# A Minibinder Against an Archaeal Thioredoxin Domain-Containing Protein

A tryptophan in a loop gives this site its character: a broad aromatic surface with charged side chains on either side. The target is a thioredoxin domain-containing protein from Archaea, and the binder is a minibinder of 73 residues. Throughout, structures and binding effects alike are computed inferences, not observations.

Target sequence: MMALRVGKDPFDYINEVKVERSKHAMKRRLQEYTPNPSSIDKLENIDQKYHLIVFSAEWCGDCVAYVPALAKSLAIAKNNMIQARVIDHDNYRDMGDEMGVGKLPTIIVFDKNWKEIGRFIETPKKYGTVEEELCAILDSGSESAKV

Starting binder: QAQAGGSSSSEAEFERLFEELIRRFEERGPAAEQEFEEMLQELQEEYGDDENFFDFALAAMLFIAIFRRRARQ

The two are predicted to dock like this:
Amino acid sequence: MMALRVGKDPFDYINEVKVERSKHAMKRRLQEYTPNPSSIDKLENIDQKYHLIVFSAEWCGDCVAYVPALAKSLAIAKNNMIQARVIDHDNYRDMGDEMGVGKLPTIIVFDKNWKEIGRFIETPKKYGTVEEELCAILDSGSESAKV
Amino acid sequence: QAQAGGSSSSEAEFERLFEELIRRFEERGPAAEQEFEEMLQELQEEYGDDENFFDFALAAMLFIAIFRRRARQ
Repeated sequence: MMALRVGKDPFDYINEVKVERSKHAMKRRLQEYTPNPSSIDKLENIDQKYHLIVFSAEWCGDCVAYVPALAKSLAIAKNNMIQARVIDHDNYRDMGDEMGVGKLPTIIVFDKNWKEIGRFIETPKKYGTVEEELCAILDSGSESAKV
Repeated sequence: QAQAGGSSSSEAEFERLFEELIRRFEERGPAAEQEFEEMLQELQEEYGDDENFFDFALAAMLFIAIFRRRARQ
């Protein structure tokens, strides 16, 4: 129970996907995806702790596209300051509901004090990639303390 | 001092903390949320790089979500 992993490391999540078509697609995406280089640079240089909670579902096409892209970006950056766990939304709907998760994937970004500073929802909105959107959230969150 | 049990040792510690969290919410209801936030900050300083701490934080958030839902019913 305590050792219950509500969420999984992104690579473990992908390797443990049960729907074979989705697993295959996610693994292919991992192989073929080339993360945005300036985003990798930024992630490598983050010097504050951030926690990413990712809600995903195996039936979700956008999750097939963006969860592996996020996973690869974090793996290449290799920065322990940024850690992520992927939560299967179907198995944890209560948590998703309480956290306001509707569309998938949703990546919720928390600072070192577990205060939410932003979210990626479903697809990139302002930039072309999930890692660019993540970097934008990190940039605004670290300066924002905002007001 | 050769008490290796690294990850296994911190797992046991976080299991005790999780049970204490449950107990505090049962006794104090939503008022315990502030105490939990303060505890997370203290644990982050000591255990910030510990994977079991992240897992504990997620499990605690799940418990709180369930608790809040039950309180609304």

The tryptophan is target W114. In the starting model, binder F54, A57 and M61, all on helix 3, lie against it. Further along that helix, L58 and L62 cover target V6 and its neighbours. Charge frames this greasy centre. Target K49, R5 and R85 face binder D49 and D55, while target D94 and E98 face binder R69 and R68. Each mutant below is compared with the current lead, the best design up to that point.

## 1. D49E, L62Y and I66K

The D49E, L62Y, I66K variant shows better predicted binding, and all three swaps are carried forward. On helix 3, Y62 keeps L62's contacts with target V6, Y92 and M95. I66 only grazes target D94, whereas K66 rests against it, a sensible pairing of basic with acidic. In the loop, E49 loses D49's salt bridge with target K49. The three arrive together, so none can be credited alone.

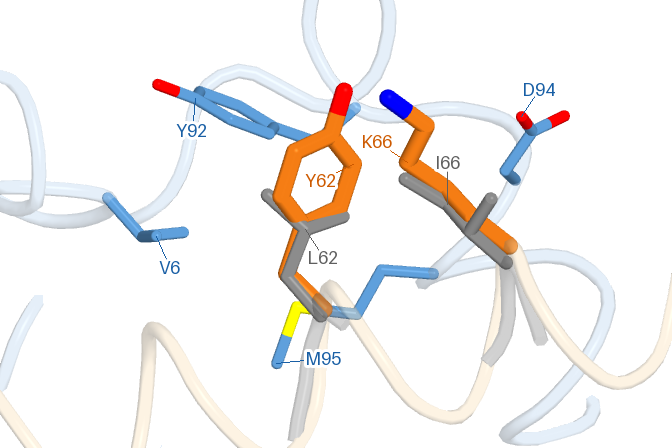
L62Y and I66K beside target V6, Y92, D94 and M95, with the old side chains in gray, the new in orange and the target in blue. The close-ups each come from a single predicted structure, whose polar contacts are dashed; only those that persist from model to model count as bonds in the text.

## 2. D55Q and Y62E

The D55Q and Y62E changes seem to help, according to the model, and both join the current lead. On helix 3, D55 gives up its salt bridge with target R85. In its place, the Q55 side chain hydrogen-bonds to the backbone of target L4 and touches L4 and R5. E62 keeps Y62's neighbours, V6, Y92 and M95. The longer, neutral amide may suit position 55, but the pair is not separated here.

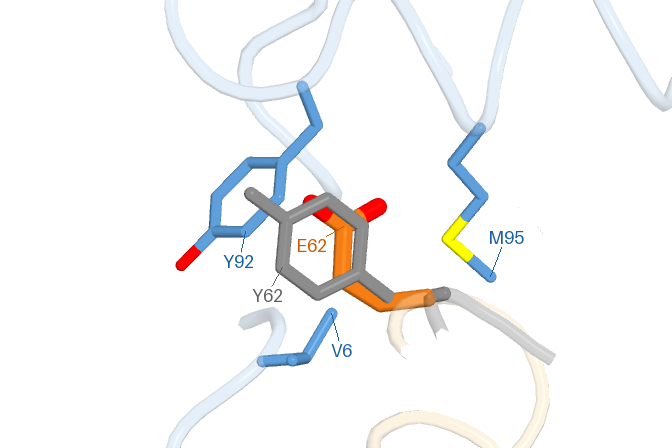
Y62E beside target V6, Y92 and M95.

## 3. Q41E and E49L

Set against the current lead, the Q41E, E49L mutant is predicted to be far worse, so the lead stands. Q41, on helix 2, lies against target N113, and the backbone of E49 hydrogen-bonds to target Q83. The mutant yields no reliable pose, so its new contacts cannot be read. One possible factor is that L49 removes a negative charge close to target K49.

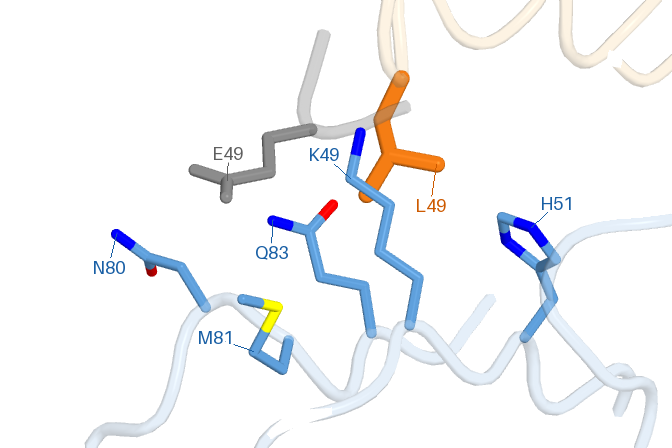
E49L beside target K49, H51, N80, M81 and Q83.

## 4. L58F, M61S and R69H

The L58F, M61S, R69H variant shows far poorer predicted binding, and the current lead is kept. All three positions are on helix 3. L58 covers target V6, I53 and R85; M61 sits against M95 and W114; R69 forms a salt bridge with D94. Again the model settles on no trustworthy pose. Small, polar S61 probably offers W114 much less greasy surface than methionine, though the other two swaps may matter as much.

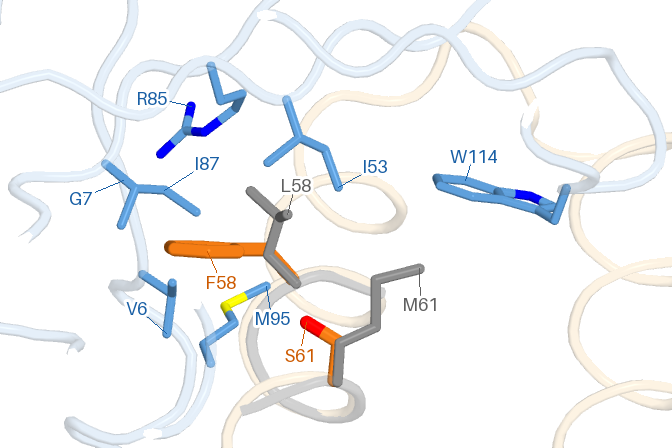
L58F and M61S, laid onto the earlier design's pose, near target V6, G7, I53, R85, I87, M95 and W114.

## 5. E62I

The E62I change seems to hurt badly in the prediction, and E62 stays in the current lead. The pose shifts, and I62 keeps only M95 of the target residues E62 touched, losing V6 and Y92. Elsewhere, binder F18 leaves target A3 and Q44 leaves H51 and K112, while E51 gains a salt bridge with R85 and K66 reaches E98. As the only swap, E62I owns this result. Isoleucine's lack of any polar group may be what fails here.

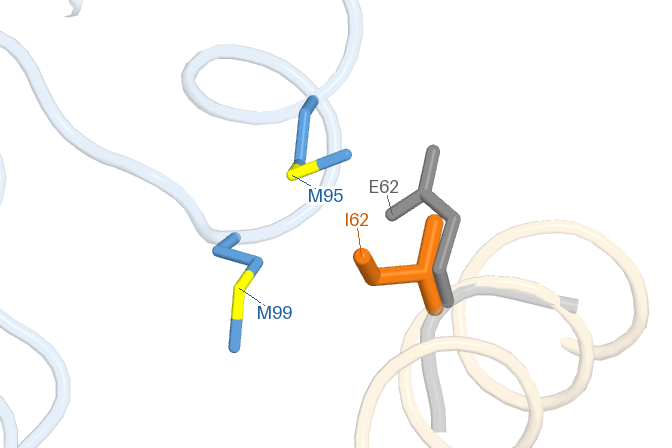
E62I beside target M95 and M99, with the old binder laid onto the new pose.

## 6. A59H and E62Y

Set against the current lead, the A59H, E62Y mutant is predicted to be better, and both swaps are carried forward. The pose shifts again. H59 rests on target M2 where A59 touched L4, and Y62 now meets D94, M95 and E98. Binder E49 and E51 form salt bridges with target K49 and R85, although F18 loses A3 and Q44 loses H51. The larger aromatic side chains plausibly cover more of the target, but their shares cannot be divided.

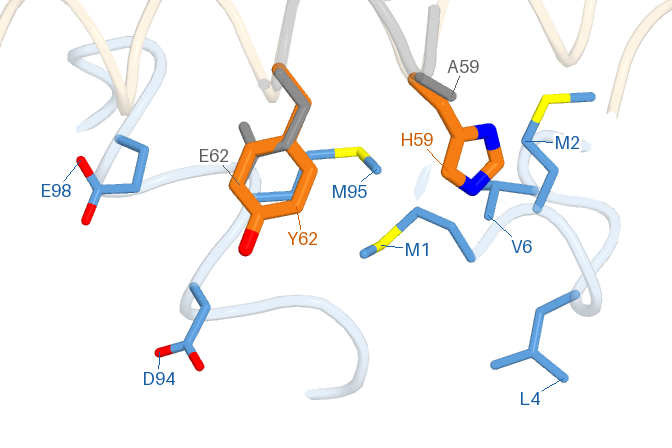
A59H and E62Y near target M1, M2, L4, V6, D94, M95 and E98, with the old binder laid onto the new pose.

## 7. E51Y and F56V

The E51Y, F56V variant shows far poorer predicted binding, so neither swap is kept. Both residues are on helix 3, where E51 holds a salt bridge with target R85 and F56 lies against M2. No dependable pose emerges for the mutant. Tyrosine cannot supply the negative charge that pairs with R85, which may account for part of the loss; the smaller V56 may account for some too.

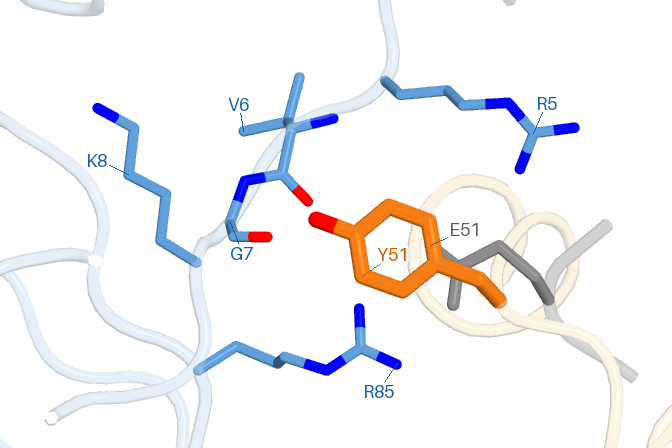
E51Y, laid onto the earlier design's pose, near target R5, V6, G7, K8 and R85.

## 8. F14L, E49R and K66R

The F14L, E49R and K66R changes seem to hurt severely, as modelled, and the current lead is unchanged. On helix 1, residue 14 grazes target M2 before and after. R66 stays against E98, as K66 did. The clear difference is in the loop, where E49's salt bridge with target K49 gives way to a faint touch on N80. Placing positive R49 near positive K49 is a likely source of trouble, though not an isolated one.

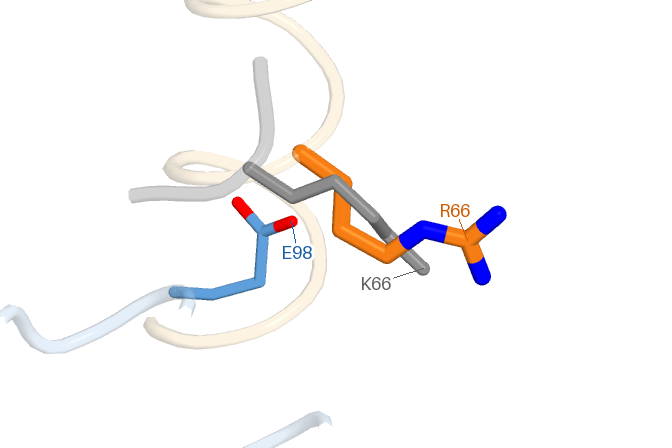
K66R beside target E98.

## 9. Q41R and Q55N

Set against the current lead, the Q41R, Q55N mutant is predicted to be far worse, and it is set aside. R41 only skims target N113, where Q41 rests firmly. N55 still touches R5, but its side chain now hydrogen-bonds to the backbones of M2 and L4 instead of V6, and F54 gains H51. These contacts look respectable and do not explain so large a drop.

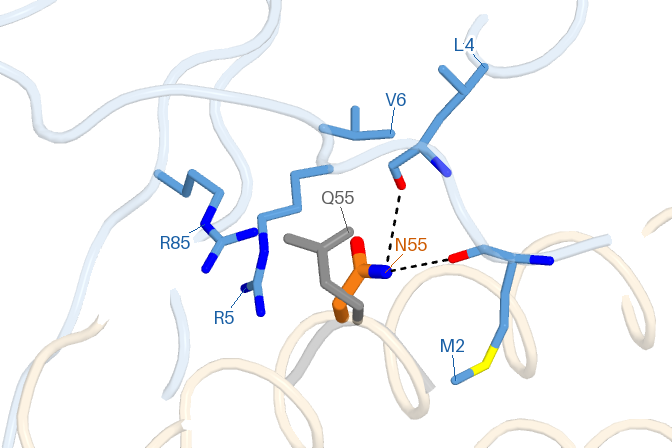
Q55N near target M2, L4, R5, V6 and R85.

## 10. N52S, A65G and R69K

The N52S, A65G, R69K variant shows far poorer predicted binding, and the current lead remains. All three swaps, on helix 3, shorten or trim a side chain. S52 loses N52's hydrogen bond to target R5, G65 loses A65's contact with M99, and K69 loses R69's salt bridge with E98. L58 gains M99. The lost polar and charged pairings offer a reasonable explanation, shared among the swaps.

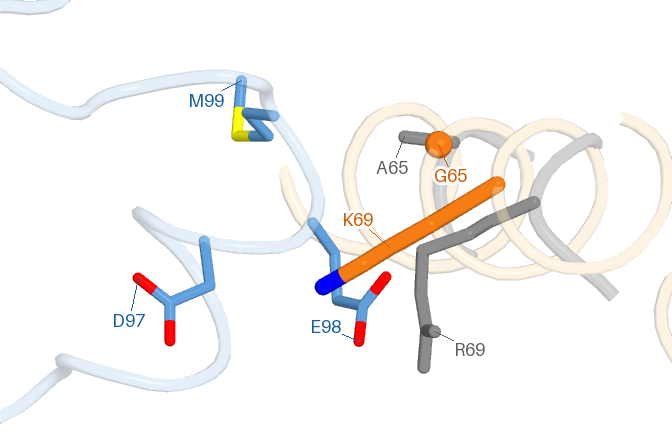
A65G and R69K near target D97, E98 and M99.

## 11. Q44N and L58I

The Q44N and L58I changes seem to hurt, by the model's estimate, though less drastically than many of the others; the current lead stays. On helix 2, residue 44 makes only light contacts either way, and N44 loses its touch on target W114. On helix 3, I58 keeps V6, I53 and M95 but leaves I87. Isoleucine's different shape may fill this greasy spot less well than leucine's.

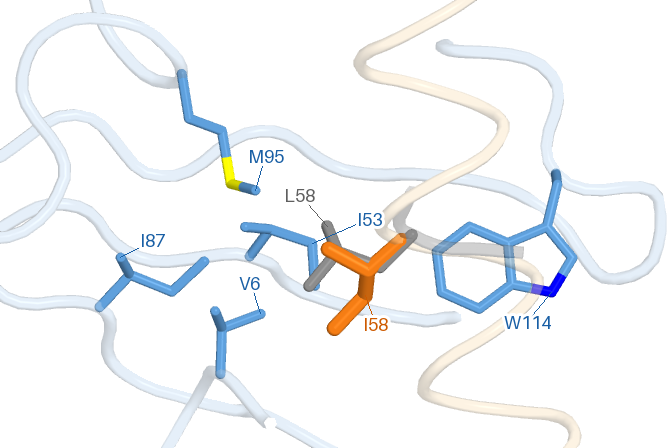
L58I near target V6, I53, I87, M95 and W114.

## 12. E37K and N52L

Set against the current lead, the E37K, N52L mutant is predicted to be far worse, and neither swap is retained. E37, on helix 2, has a salt bridge with target K115; K37 only brushes N113 and W114. On helix 3, N52 hydrogen-bonds to target R5, while L52 finds no lasting partner. Both swaps discard a polar or charged pairing, which fits the loss without dividing it.

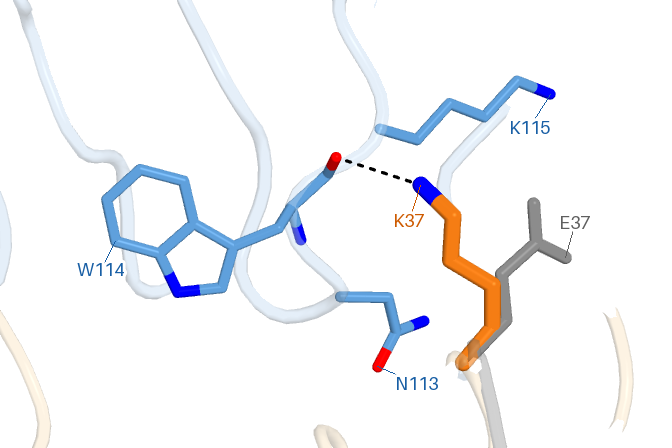
E37K near target N113, W114 and K115.

## 13. F54V and K66E

The F54V, K66E variant shows far poorer predicted binding, so the current lead holds. On helix 3, F54 lies across target I53, R85 and W114, and K66 sits against E98. The mutant has no pose worth interpreting. Valine lacks the aromatic ring that faces W114, and E66 would set negative charge near negative E98; either could contribute.

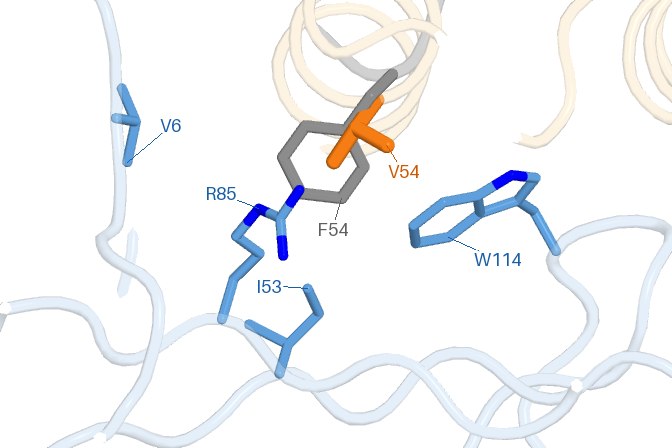
F54V near target V6, I53, R85 and W114.

## 14. Q44I

The Q44I change seems to help, in prediction, and I44 enters the current lead. Q44 only skims target K49, H51, K112 and W114, whereas I44 settles against N113. Elsewhere, E11 reaches L4, and H59 gains A3 along with a side-chain hydrogen bond to its backbone. In exchange, Q41's packing on N113, F56's on M2 and L58's on I87 are lost. The swap is alone, so the gain is its own; a greasy side chain seems to suit this edge better than an amide.

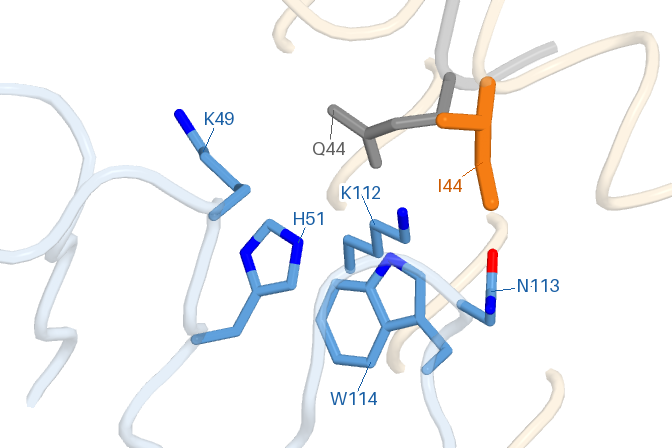
Q44I near target K49, H51, K112, N113 and W114.

## 15. Q55D and H59A

Set against the current lead, the Q55D, H59A mutant is predicted to be far worse, and both swaps are dropped. D55 gains a salt bridge with target R85 but loses Q55's hydrogen bond to the V6 backbone. A59 keeps M2 and loses A3, V6 and the hydrogen bond to A3's backbone. E51 also loses its salt bridge with R85. Alanine is simply too small to replace histidine's contacts, a likely part of the cost.

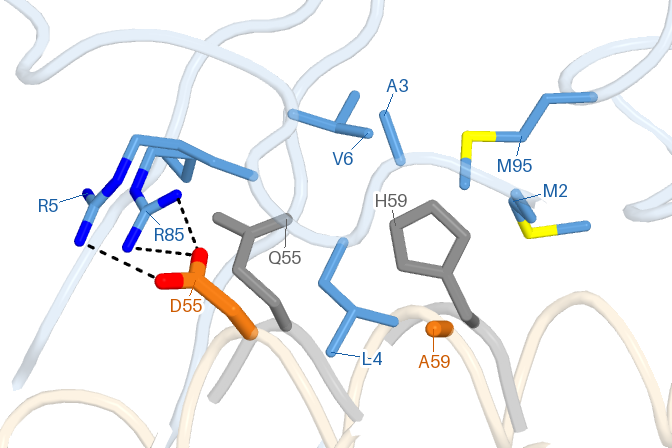
Q55D and H59A near target M2, A3, L4, R5, V6, R85 and M95.

## 16. E11D, E49D and Q55E

The E11D, E49D, Q55E variant shows far poorer predicted binding, and the current lead is retained. D49 keeps the salt bridge with target K49. E55 keeps Q55's contacts and adds a salt bridge with R85. The losses lie elsewhere: the shorter D11 no longer rests on L4, H59 loses A3, and L58 loses M95. These may contribute, but they hardly account for the size of the drop.

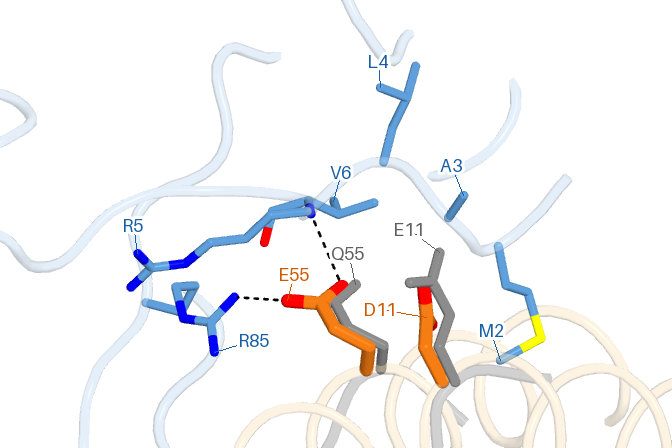
E11D and Q55E near target M2, A3, L4, R5, V6 and R85.

## The best design

The best design overall is the Q44I mutant, which also carries D49E, D55Q, A59H, L62Y and I66K relative to the start. It is predicted to bind far better than the starting design.

Final binder: QAQAGGSSSSEAEFERLFEELIRRFEERGPAAEQEFEEMLQELIEEYGEDENFFQFALHAMYFIAKFRRRARQ

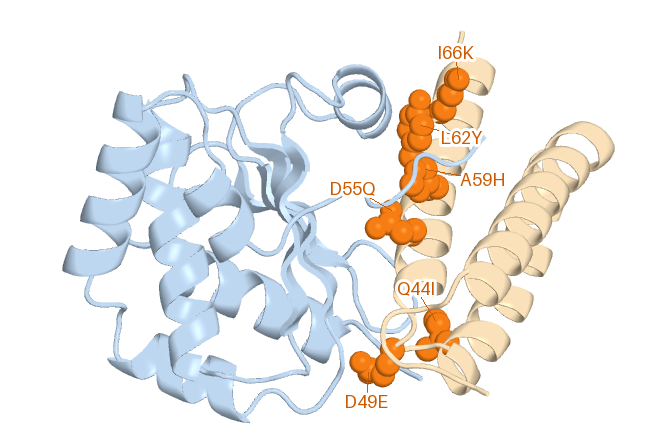
The whole final complex, with the target in pale blue, the binder in pale orange and the side chains that differ from the start as orange spheres.

## What this target wants from a binder

The predictions favor a greasy helix 3 centred on target W114, V6 and I53, with F54, L58 and M61 kept as they are. Every replacement tried there does worse, though always in company. At position 44, isoleucine is favored over glutamine on the clearest evidence, a lone swap. At 62, isoleucine is clearly disfavored against glutamate; tyrosine serves in the final design, but its gains came alongside other swaps.

Around that centre, charge should oppose charge. Acids at 49 and 51 suit target K49 and R85, and bases at 66 and 69 suit D94 and E98. Charge alone is not enough, however, since mutants containing E49D, K66R or R69K all fall well short. Glutamine is the best choice seen at 55, where regaining a salt bridge with R85 does not rescue the mutants carrying aspartate or glutamate. N52, which pairs with R5, and H59, which reaches M2, A3 and V6, also look worth keeping. The changes to avoid are lost charge pairings, like charges placed together, and trimmed side chains along helix 3, with the caution that most of these losses come from swaps made together.